User: I have a 93-residue minibinder for an NfeD-like C-terminal domain-containing protein from Bacteroidales. How does it sit on that target?

Target: MVIRARSFNKVALKTDVDSKLTSSRDLGIEPGDEGITLSRLAPIGKARIKGITVEAKSMDELIDENTPVEVLRVDGYNVLVKRKEQTDIHA

Starting design: QNPDDKKKYRVTVTADKFDENDEKVKDPKLKNKTFDVYLSEADKIIVDYFKKKNLEIIHVDSYPGLGTATYKLKDVDDEGGEIYANLDYKPIQ

Here is the predicted structure of the unmutated complex.
């Protein structure tokens, strides 16, 4: 598969790890942390969690952008999230 | 002879682009695109489409049961630009 071998598996991995944070463990993101999606997760996109922008993956549903989410777990570079229940109480 | 090989899918590509500051930006070359393709041919057609736009594929993930996939792309022409292209697959009657 051309996709997964092109840039990601090259020896530049050591540089990419140092210059691009691909592991959310280095950012201190933990289960229970809250955030909002910056793009659609279908299944992956970007989210801002505790002010930190990371790549996030939806658990088992599509999540639209600008949706409140909660971190379910962190698996290496994967920040798995679910839609957080939104309570919107206006008159 | 798999019956699904004879069905076409409508694949809609939408994309979000982020600059070096992780701020979403608009890029005219990332207009929405639709393909009517057999599923067995979709990967090649989509990869060729991204390559023609000078978009390097970093990795892909999918939810086959939901008929969606996301390609993480790098814009070769735009230093630091990151793109998430969302693909929605729907069968065509």
């Amino acid at each position: 598969m051309v996709i997964r071998a092109r840039s990601f598996n090259k020896v530049a991995l050591k540089t990419d790890v140092d210059s691009k944070l691909t592991s959310s463990r280095d950012l201190g993101i933990e289960p229970g942390d809250e955030g909002i999606t910056l793009s659609r997760l279908a299944p992956i996109g970007k989210a801002r969690i505790k002010g930190i922008t990371v790549e996030a993956k939806s658990m088992d549903e599509l999540i639209d952008e600008n949706t409140p989410v909660e971190v379910l777990r962190v698996d290496g570079y994967n920040v798995l999230v679910k839609r957080k229940e939104q309570t919107d109480i206006h008159a | 002879q798999n019956p699904d090989d004879k069905k076409k899918y409508r694949v809609t590509v939408t994309a979000d682009k982020f600059d070096e500051n992780d701020e979403k930006v608009k890029d005219p070359k990332l207009k929405n695109k639709t393909f009517d393709v057999y599923l067995s041919e979709a990967d090649k057609i989509i990869v060729d489409y991204f390559k023609k736009k000078n978009l390097e594929i970093i990795h892909v993930d999918s939810y086959p049961g939901l008929g969606t996939a996301t390609y993480k792309l790098k814009d070769v022409d735009d230093e630091g630009g990151e793109i998430y292209a969302n693909l929605d697959y729907k069968p065509i009657q």

Model: It lays a sheet across the target's strands and loops. Binder F18, Y63, T70 and Y84 cover a patch around target L38, P43 and I44, while charged side chains pair with target R40, K46, E55, K57 and E65. All structures and binding effects here come from prediction, not laboratory measurement.

User: Binder F18 rests on target L38, S39 and K46, D22 pairs with K46, A69 grazes A42, and T70 hydrogen-bonds to the target backbone. Do F18N, D22S, A69E and T70S improve complementarity?

Model: No, predicted binding worsens greatly, and no reliable pose emerges. Losing an aromatic ring and a salt bridge together may be responsible. The starting design remains the parent sequence, on which variants are built until one beats it.

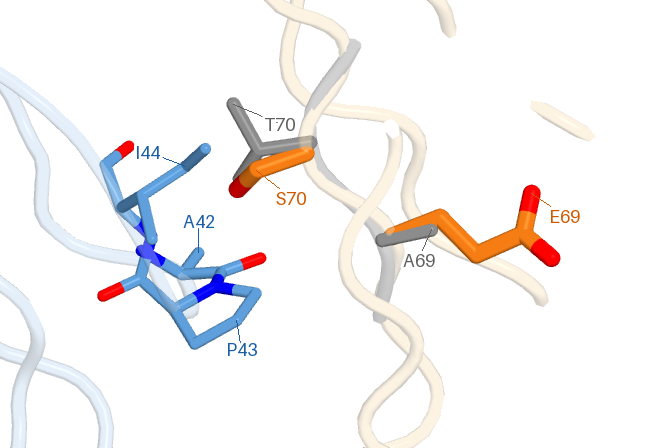
T70S and A69E are overlaid near target A42, P43 and I44, with old side chains gray, new ones orange and target residues blue. These views use one predicted model apiece and draw its polar contacts as dashes; only those that persist from model to model count as bonds in the text.

User: Binder D22 and E82 pair with target K46, H59 hydrogen-bonds to E55, and A69 skims A42. Would I regret ordering D22S, H59N, A69R and E82P?

Model: Probably; predicted binding gets worse. The binder shifts, S22 reaches target L38 and R48, and N59 loses contact. Target K46 finds binder D77 and the P82 backbone, perhaps poor substitutes for its two original acids.

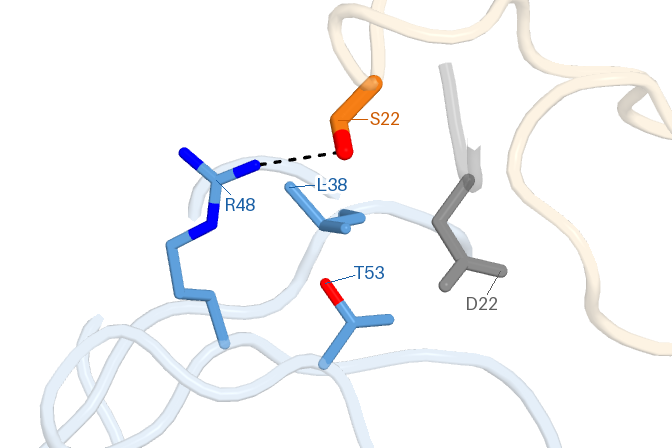
D22S is shown with target L38, R48 and T53.

User: Binder K24 holds target L38 and E65, E82 pairs with K46, and Y84 covers I44 through K46 and hydrogen-bonds to E55. Will the target be bound less tightly after K24D, E82V and Y84L?

Model: Yes, far less tightly in the prediction, with no dependable placement. Aspartate may repel target E65, and leucine cannot supply tyrosine's hydrogen bond.

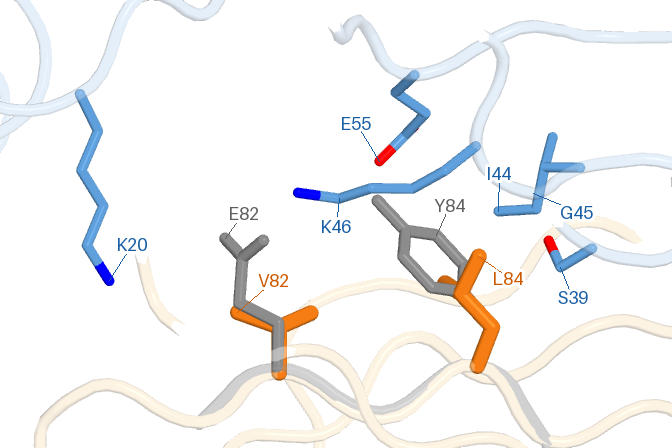
Y84L and E82V are overlaid near target I44, G45, K46 and E55.

User: Binder E56 has no stable contact, while E82 meets target K46 and Y84 meets I44 through K46 and E55. What would you expect from E56W, E82K and Y84A?

Model: Expect much weaker binding, with the pose uncertain. Likely causes are the gap left by the ring and a new positive charge beside target K46.

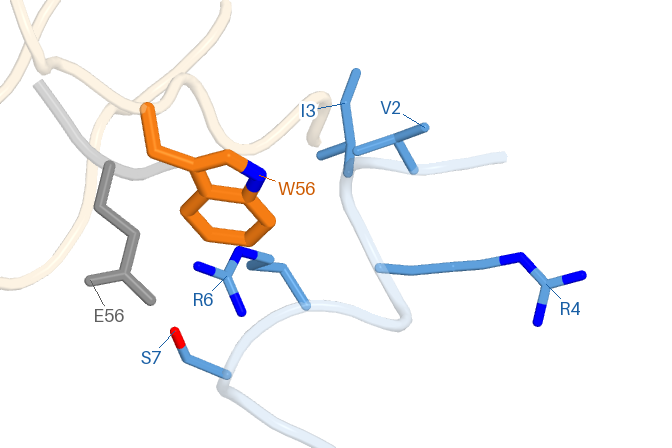
E56W is overlaid near target I3, R4 and R6.

User: Binder D61 pairs with target K57, T68 touches A42 and L62, and D88 pairs with R40. Binder E79 has no regular partner. How do D61E, T68L, E79P and D88Q change affinity?

Model: They are predicted to raise it. Binder E61 keeps the salt bridge, L68 nestles against target A42 and L62, and Q88 only brushes R40 and L62. Added nonpolar packing may outweigh the lost polar contacts, though no swap can be credited alone. All four enter the parent sequence.

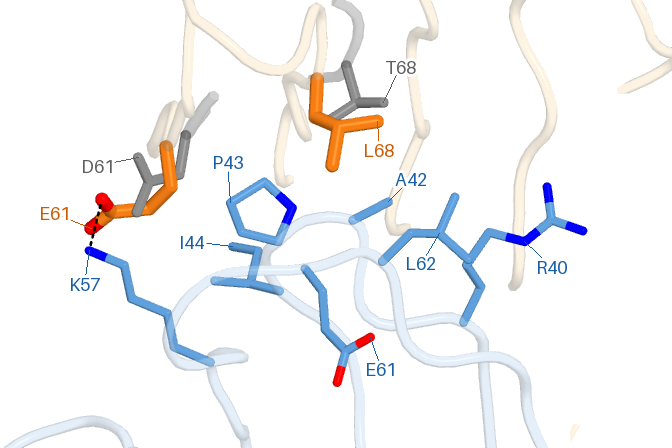
D61E and T68L are shown with target A42, I44, K57 and L62.

User: Binder D16 touches target S39 near the like-charged E65, A69 grazes A42, E82 pairs with K46, and Y84 spans I44 through K46 and E55. Do D16W, A69R, E82D and Y84I improve the fit?

Model: No, modelled binding worsens. W16 lies against target S39, R40 and E65, and D82 keeps the salt bridge. However, I84 reaches neither target I44 nor E55, which plausibly cancels any gain.

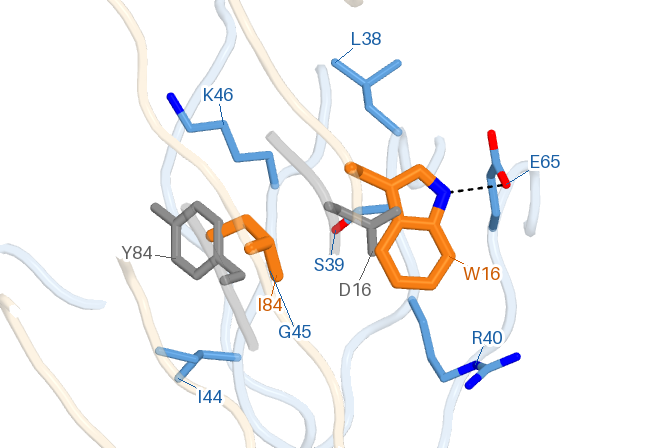
Y84I and D16W are shown with target S39, R40, G45, K46 and E65.

User: Binder E61 sits on target P43 and I44 and pairs with K57, while S62 skims P43 and L66 skims D60. Would I regret ordering E61H, S62A and L66F?

Model: Probably; computed binding gets much worse. In a shifted pose, F66 meets target D60, H61 touches K57 without a salt bridge, and binder Y63 lets go of target M59. Losing the acid may loosen this whole edge.

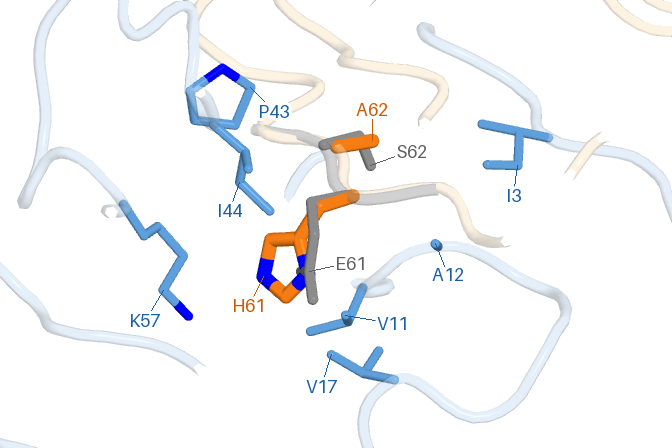
E61H and S62A are shown with target P43, I44 and K57.

User: Binder F18 covers target L38 and S39, L68 covers A42 and L62, and E82 and Y84 both contact K46. Will binding be looser after F18V, L68I, E82K and Y84R?

Model: Yes, it is predicted to be far looser, with no clear docking position. Two rings disappear and two positive charges arrive near target K46, probably trading packing for repulsion.

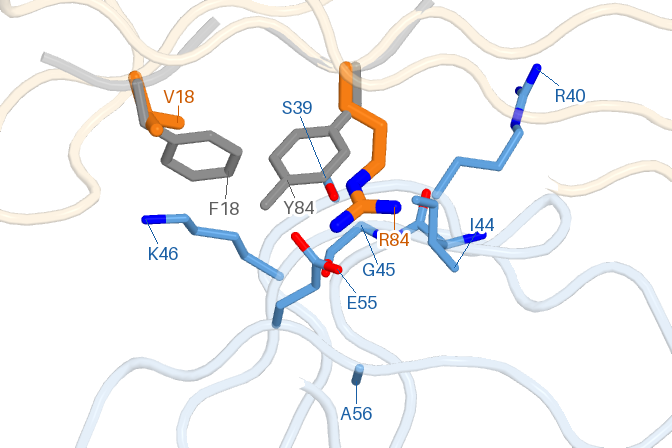
Y84R and F18V are overlaid near target S39, I44, K46 and E55.

User: Binder F18 touches target L38, S39 and K46, K24 pairs with E65, L66 brushes D60, and K72 pairs with E55. What would you expect from F18M, K24N, L66E and K72R?

Model: Expect much weaker binding. The pose moves and R72 keeps its salt bridge, but M18 misses target S39 and N24 holds target E65 by just a hydrogen bond. E66 may also be unwelcome beside the target's acidic D60 and E61.

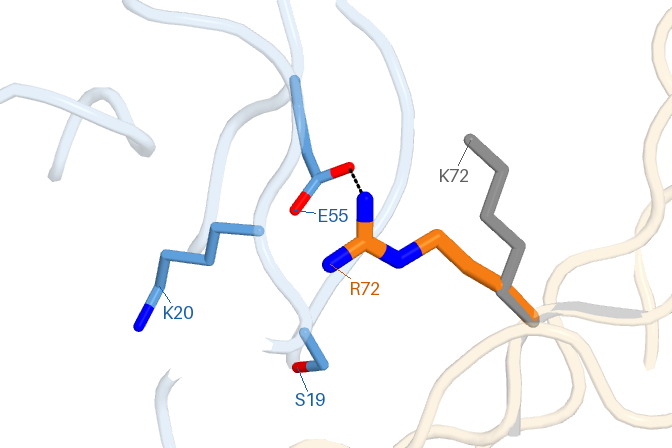
K72R is shown with target S19, K20 and E55.

User: Binder E61 and E82 pair with target K57 and K46, L68 rests on A42 and L62, and T70 hydrogen-bonds to the A42 and I44 backbone. How do E61D, L68H, T70I and E82Q change affinity?

Model: Predicted affinity falls sharply, leaving the pose unresolved. Aspartate at 61 paired with target K57 at the start, so the lost T70 hydroxyl and the more polar H68 are likelier causes.

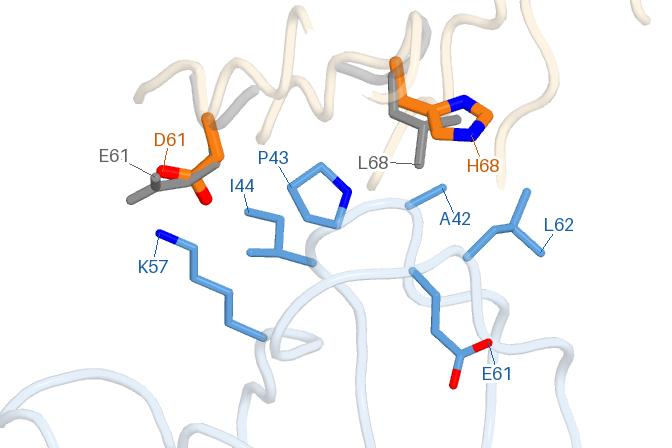
E61D and L68H are overlaid near target A42, I44, K57 and L62.

User: Binder S62 grazes target P43, while K72 and Y84 both hold target E55. Do S62M, K72W and Y84T improve complementarity?

Model: No, predicted binding is far worse, without a trustworthy pose. Target E55 presumably loses both partners, and threonine is probably too short to replace the ring's packing.

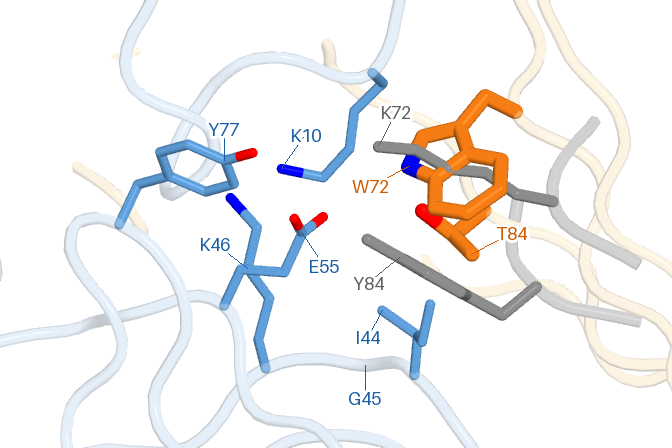
Y84T and K72W are shown with target I44, K46 and E55.

User: Binder T14 skims target R40, F18 covers L38, T70 bonds to the A42 and I44 backbone, and N86 touches A42. Would I regret ordering T14Q, F18D, T70L and N86I?

Model: Probably; modelled binding drops steeply and the placement is uncertain. Aspartate likely suits the nonpolar target L38 poorly, and leucine has no hydroxyl to offer the backbone.

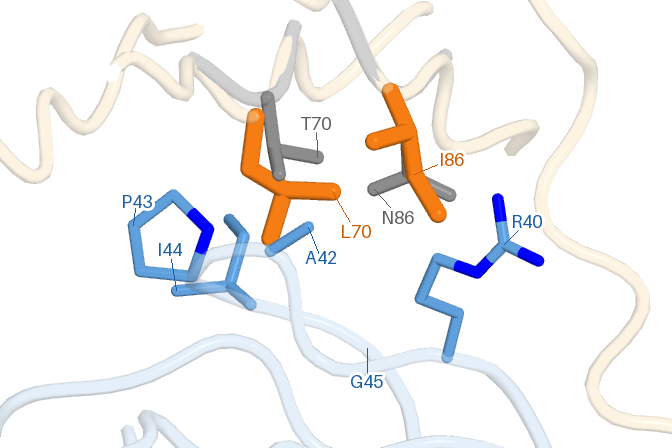
T70L and N86I are overlaid near target R40, A42 and I44.

User: Binder D16 touches target S39, E61 pairs with K57, S62 brushes P43, and Y84 hydrogen-bonds to E55. Will the target be held less tightly after D16P, E61N, S62N and Y84F?

Model: Yes, much less tightly by prediction, with no settled pose. Proline may distort the first strand, while the binder also gives up a charge facing target K57 and a hydroxyl facing E55.

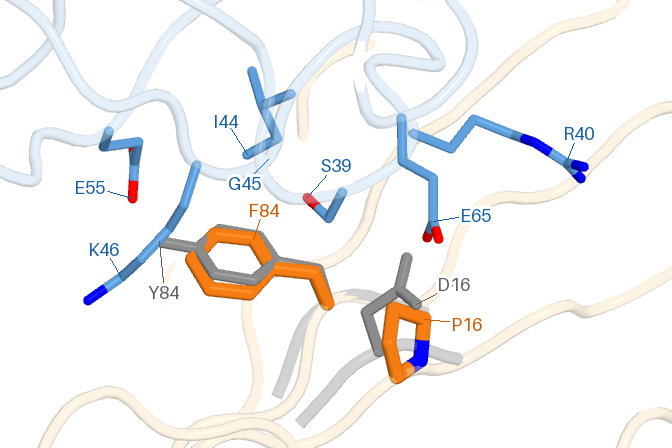
Y84F and D16P are overlaid near target S39, K46, E55 and E65.

User: Binder E61 pairs with target K57, E82 and Y84 contact K46, and N86 touches A42. What would you expect from E61P, E82S, Y84W and N86M?

Model: Expect far weaker binding, with no convincing arrangement. Proline lacks the backbone hydrogen used in strand pairing and may disrupt the sheet, and tryptophan could be too bulky for tyrosine's place.

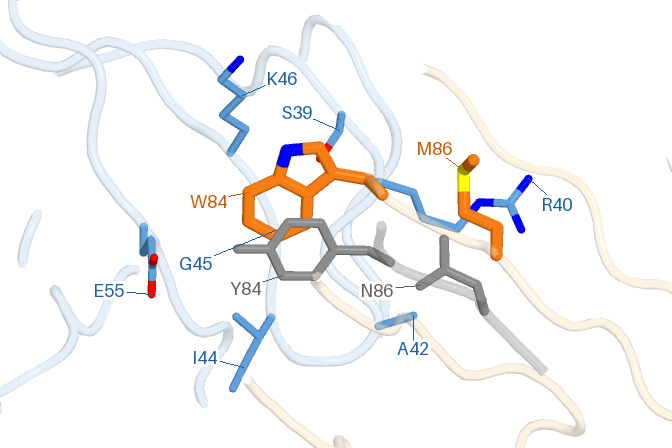
Y84W and N86M are shown with target A42, I44, K46 and E55.

User: Binder D16 sits on target S39, close to the acidic E65, while binder K31 and K74 make no lasting contact. How do D16S, K31P and K74V change affinity?

Model: They raise it in the prediction. S16 only grazes target S39 and E65, and P31 and V74 stay off the interface. Binder A69 gains a backbone hydrogen bond with target A42, and binder N86 bonds to the target I44 backbone. Relief of charge repulsion is plausible, though not isolated. All three swaps join the parent sequence.

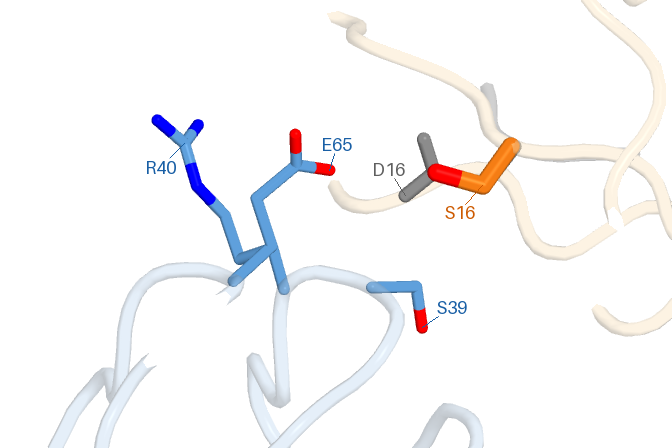
D16S is shown with target S39, R40 and E65.

User: Binder L68 covers target A42 and L62, T70 grips A42 and I44, K72 pairs with E55, and Q88 now hydrogen-bonds to R40. Do L68Y, T70S, K72E and Q88R improve the fit?

Model: No, computed binding worsens greatly, and no pose is reliable. E72 would face target E55 and R88 would face target R40, so repulsion is a likely contributor.

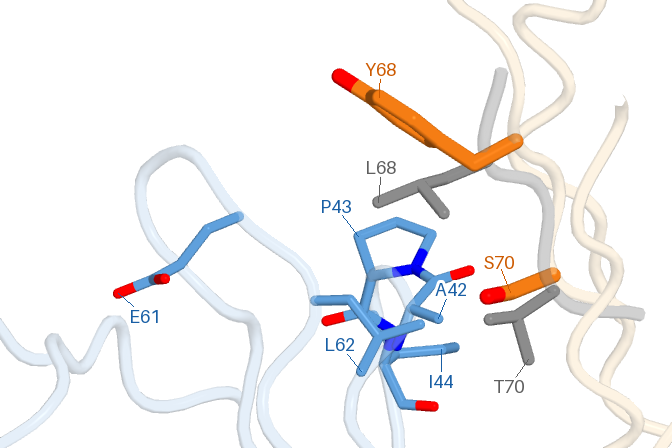
L68Y and T70S are overlaid near target A42, I44 and L62.

User: Binder D22 and E82 both pair with target K46, and Q88 contacts target R40 and L62. Would I regret ordering D22F, E82A and Q88S?

Model: Probably; predicted binding gets much worse. F22 leans on target T53, as D22 does, but A82 and S88 lose contact. Leaving target K46 with neither acid may be the main cost.

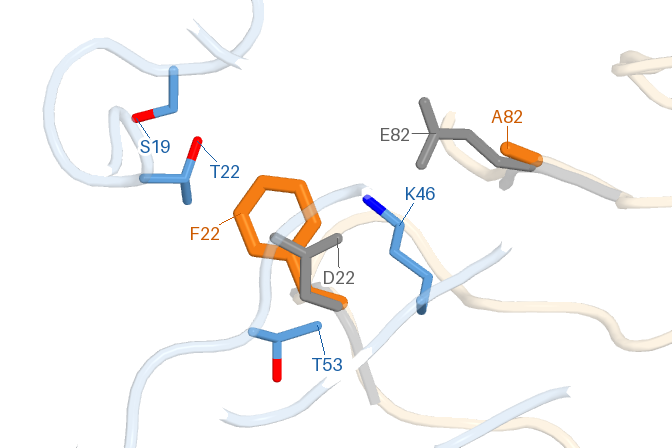
D22F and E82A are shown with target K46 and T53.

User: Binder T14 hydrogen-bonds to target R40, Y63 to the S58 and M59 backbone, A69 to A42, and Y84 to E55. Will binding be less tight after T14D, Y63F, A69S and Y84S?

Model: Yes, it is modelled as far less tight, with the pose undetermined. F63 lacks the hydroxyl for those backbone bonds and S84 lacks the ring, and either loss could matter.

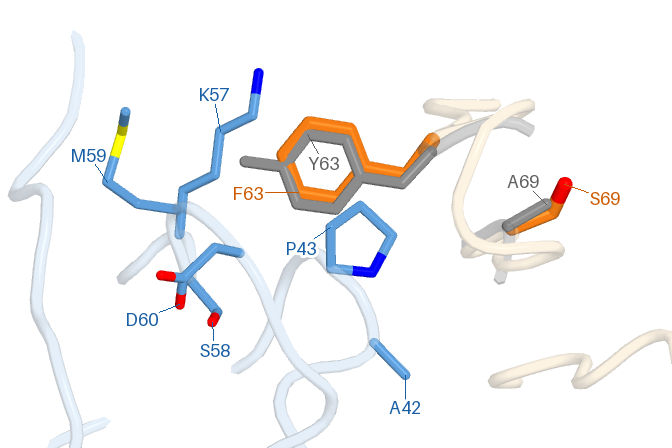
Y63F and A69S are shown with target A42, P43, S58 and M59.

User: Binder E82 pairs with target K46, and N86 contacts target R40, A42 and the I44 backbone. Binder S40 and Y89 have no stable contacts. What would you expect from S40A, E82I, N86F and Y89F?

Model: Expect stronger binding, probably. The pose shifts and F86 spreads over target S39, R40 and A42, while the other new residues make no lasting contact. Binder T70 adds a backbone hydrogen bond with target A42, and binder K72 settles against target I44 and E55. These gains may repay the lost salt bridge, especially as binder D22 still pairs with target K46. All four swaps are kept.

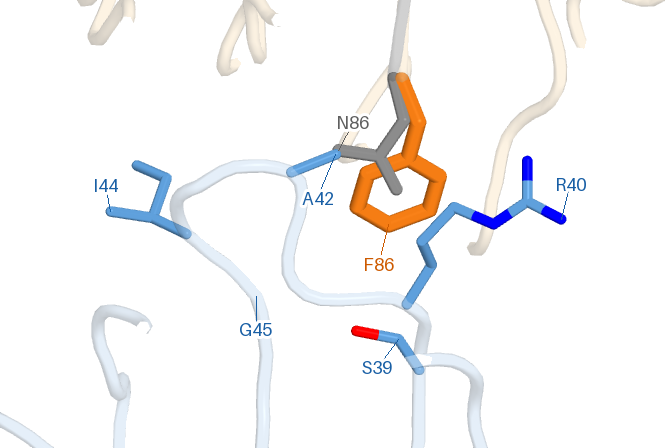
N86F is shown with target S39, R40 and A42.

User: Which design comes out best overall?

Model: That latest variant, which has a confidently modelled interface and is predicted to bind far better than the start. It carries D16S, K31P, S40A, D61E, T68L, K74V, E79P, E82I, N86F, D88Q and Y89F.

Final design: QNPDDKKKYRVTVTASKFDENDEKVKDPKLPNKTFDVYLAEADKIIVDYFKKKNLEIIHVESYPGLGLATYKLVDVDDPGGIIYAFLQFKPIQ

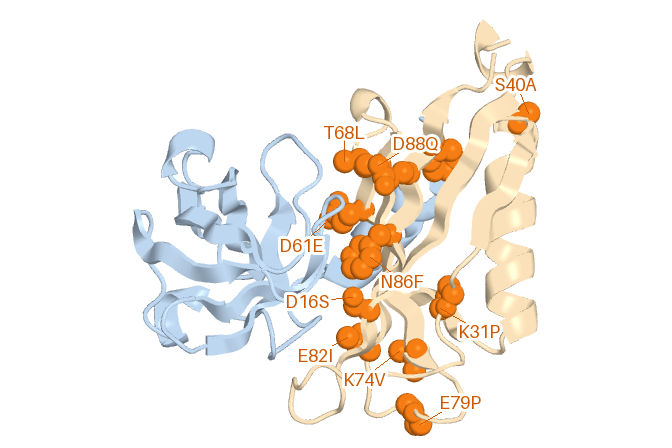
The final complex shows the target in pale blue and the binder in pale orange, with side chains changed from the start as orange spheres.

User: What does this target want from a binder?

Model: Because the swaps come in groups, each preference is an inference. The predictions favor aromatic and nonpolar packing: binder F18 on target L38, L68 on A42 and L62, and F86 on S39, R40 and A42. They also favor side chains that both pack and offer a hydroxyl: binder Y63 to the target S58 and M59 backbone, T70 to the A42 and I44 backbone, and Y84 to E55.

Around that center they favor complementary charges, with binder D22 and E61 facing target K46 and K57, and binder K24 and K72 facing target E65 and E55. A small neutral residue suits binder position 16, and the acid at 82 appears dispensable when D22 remains.

The predictions argue against replacing binder F18, T70 or Y84, since every variant doing so fares worse. They also disfavor prolines in the contacting strands, removing both acids from beside target K46, and placing like charges next to target K46, E55 or E65.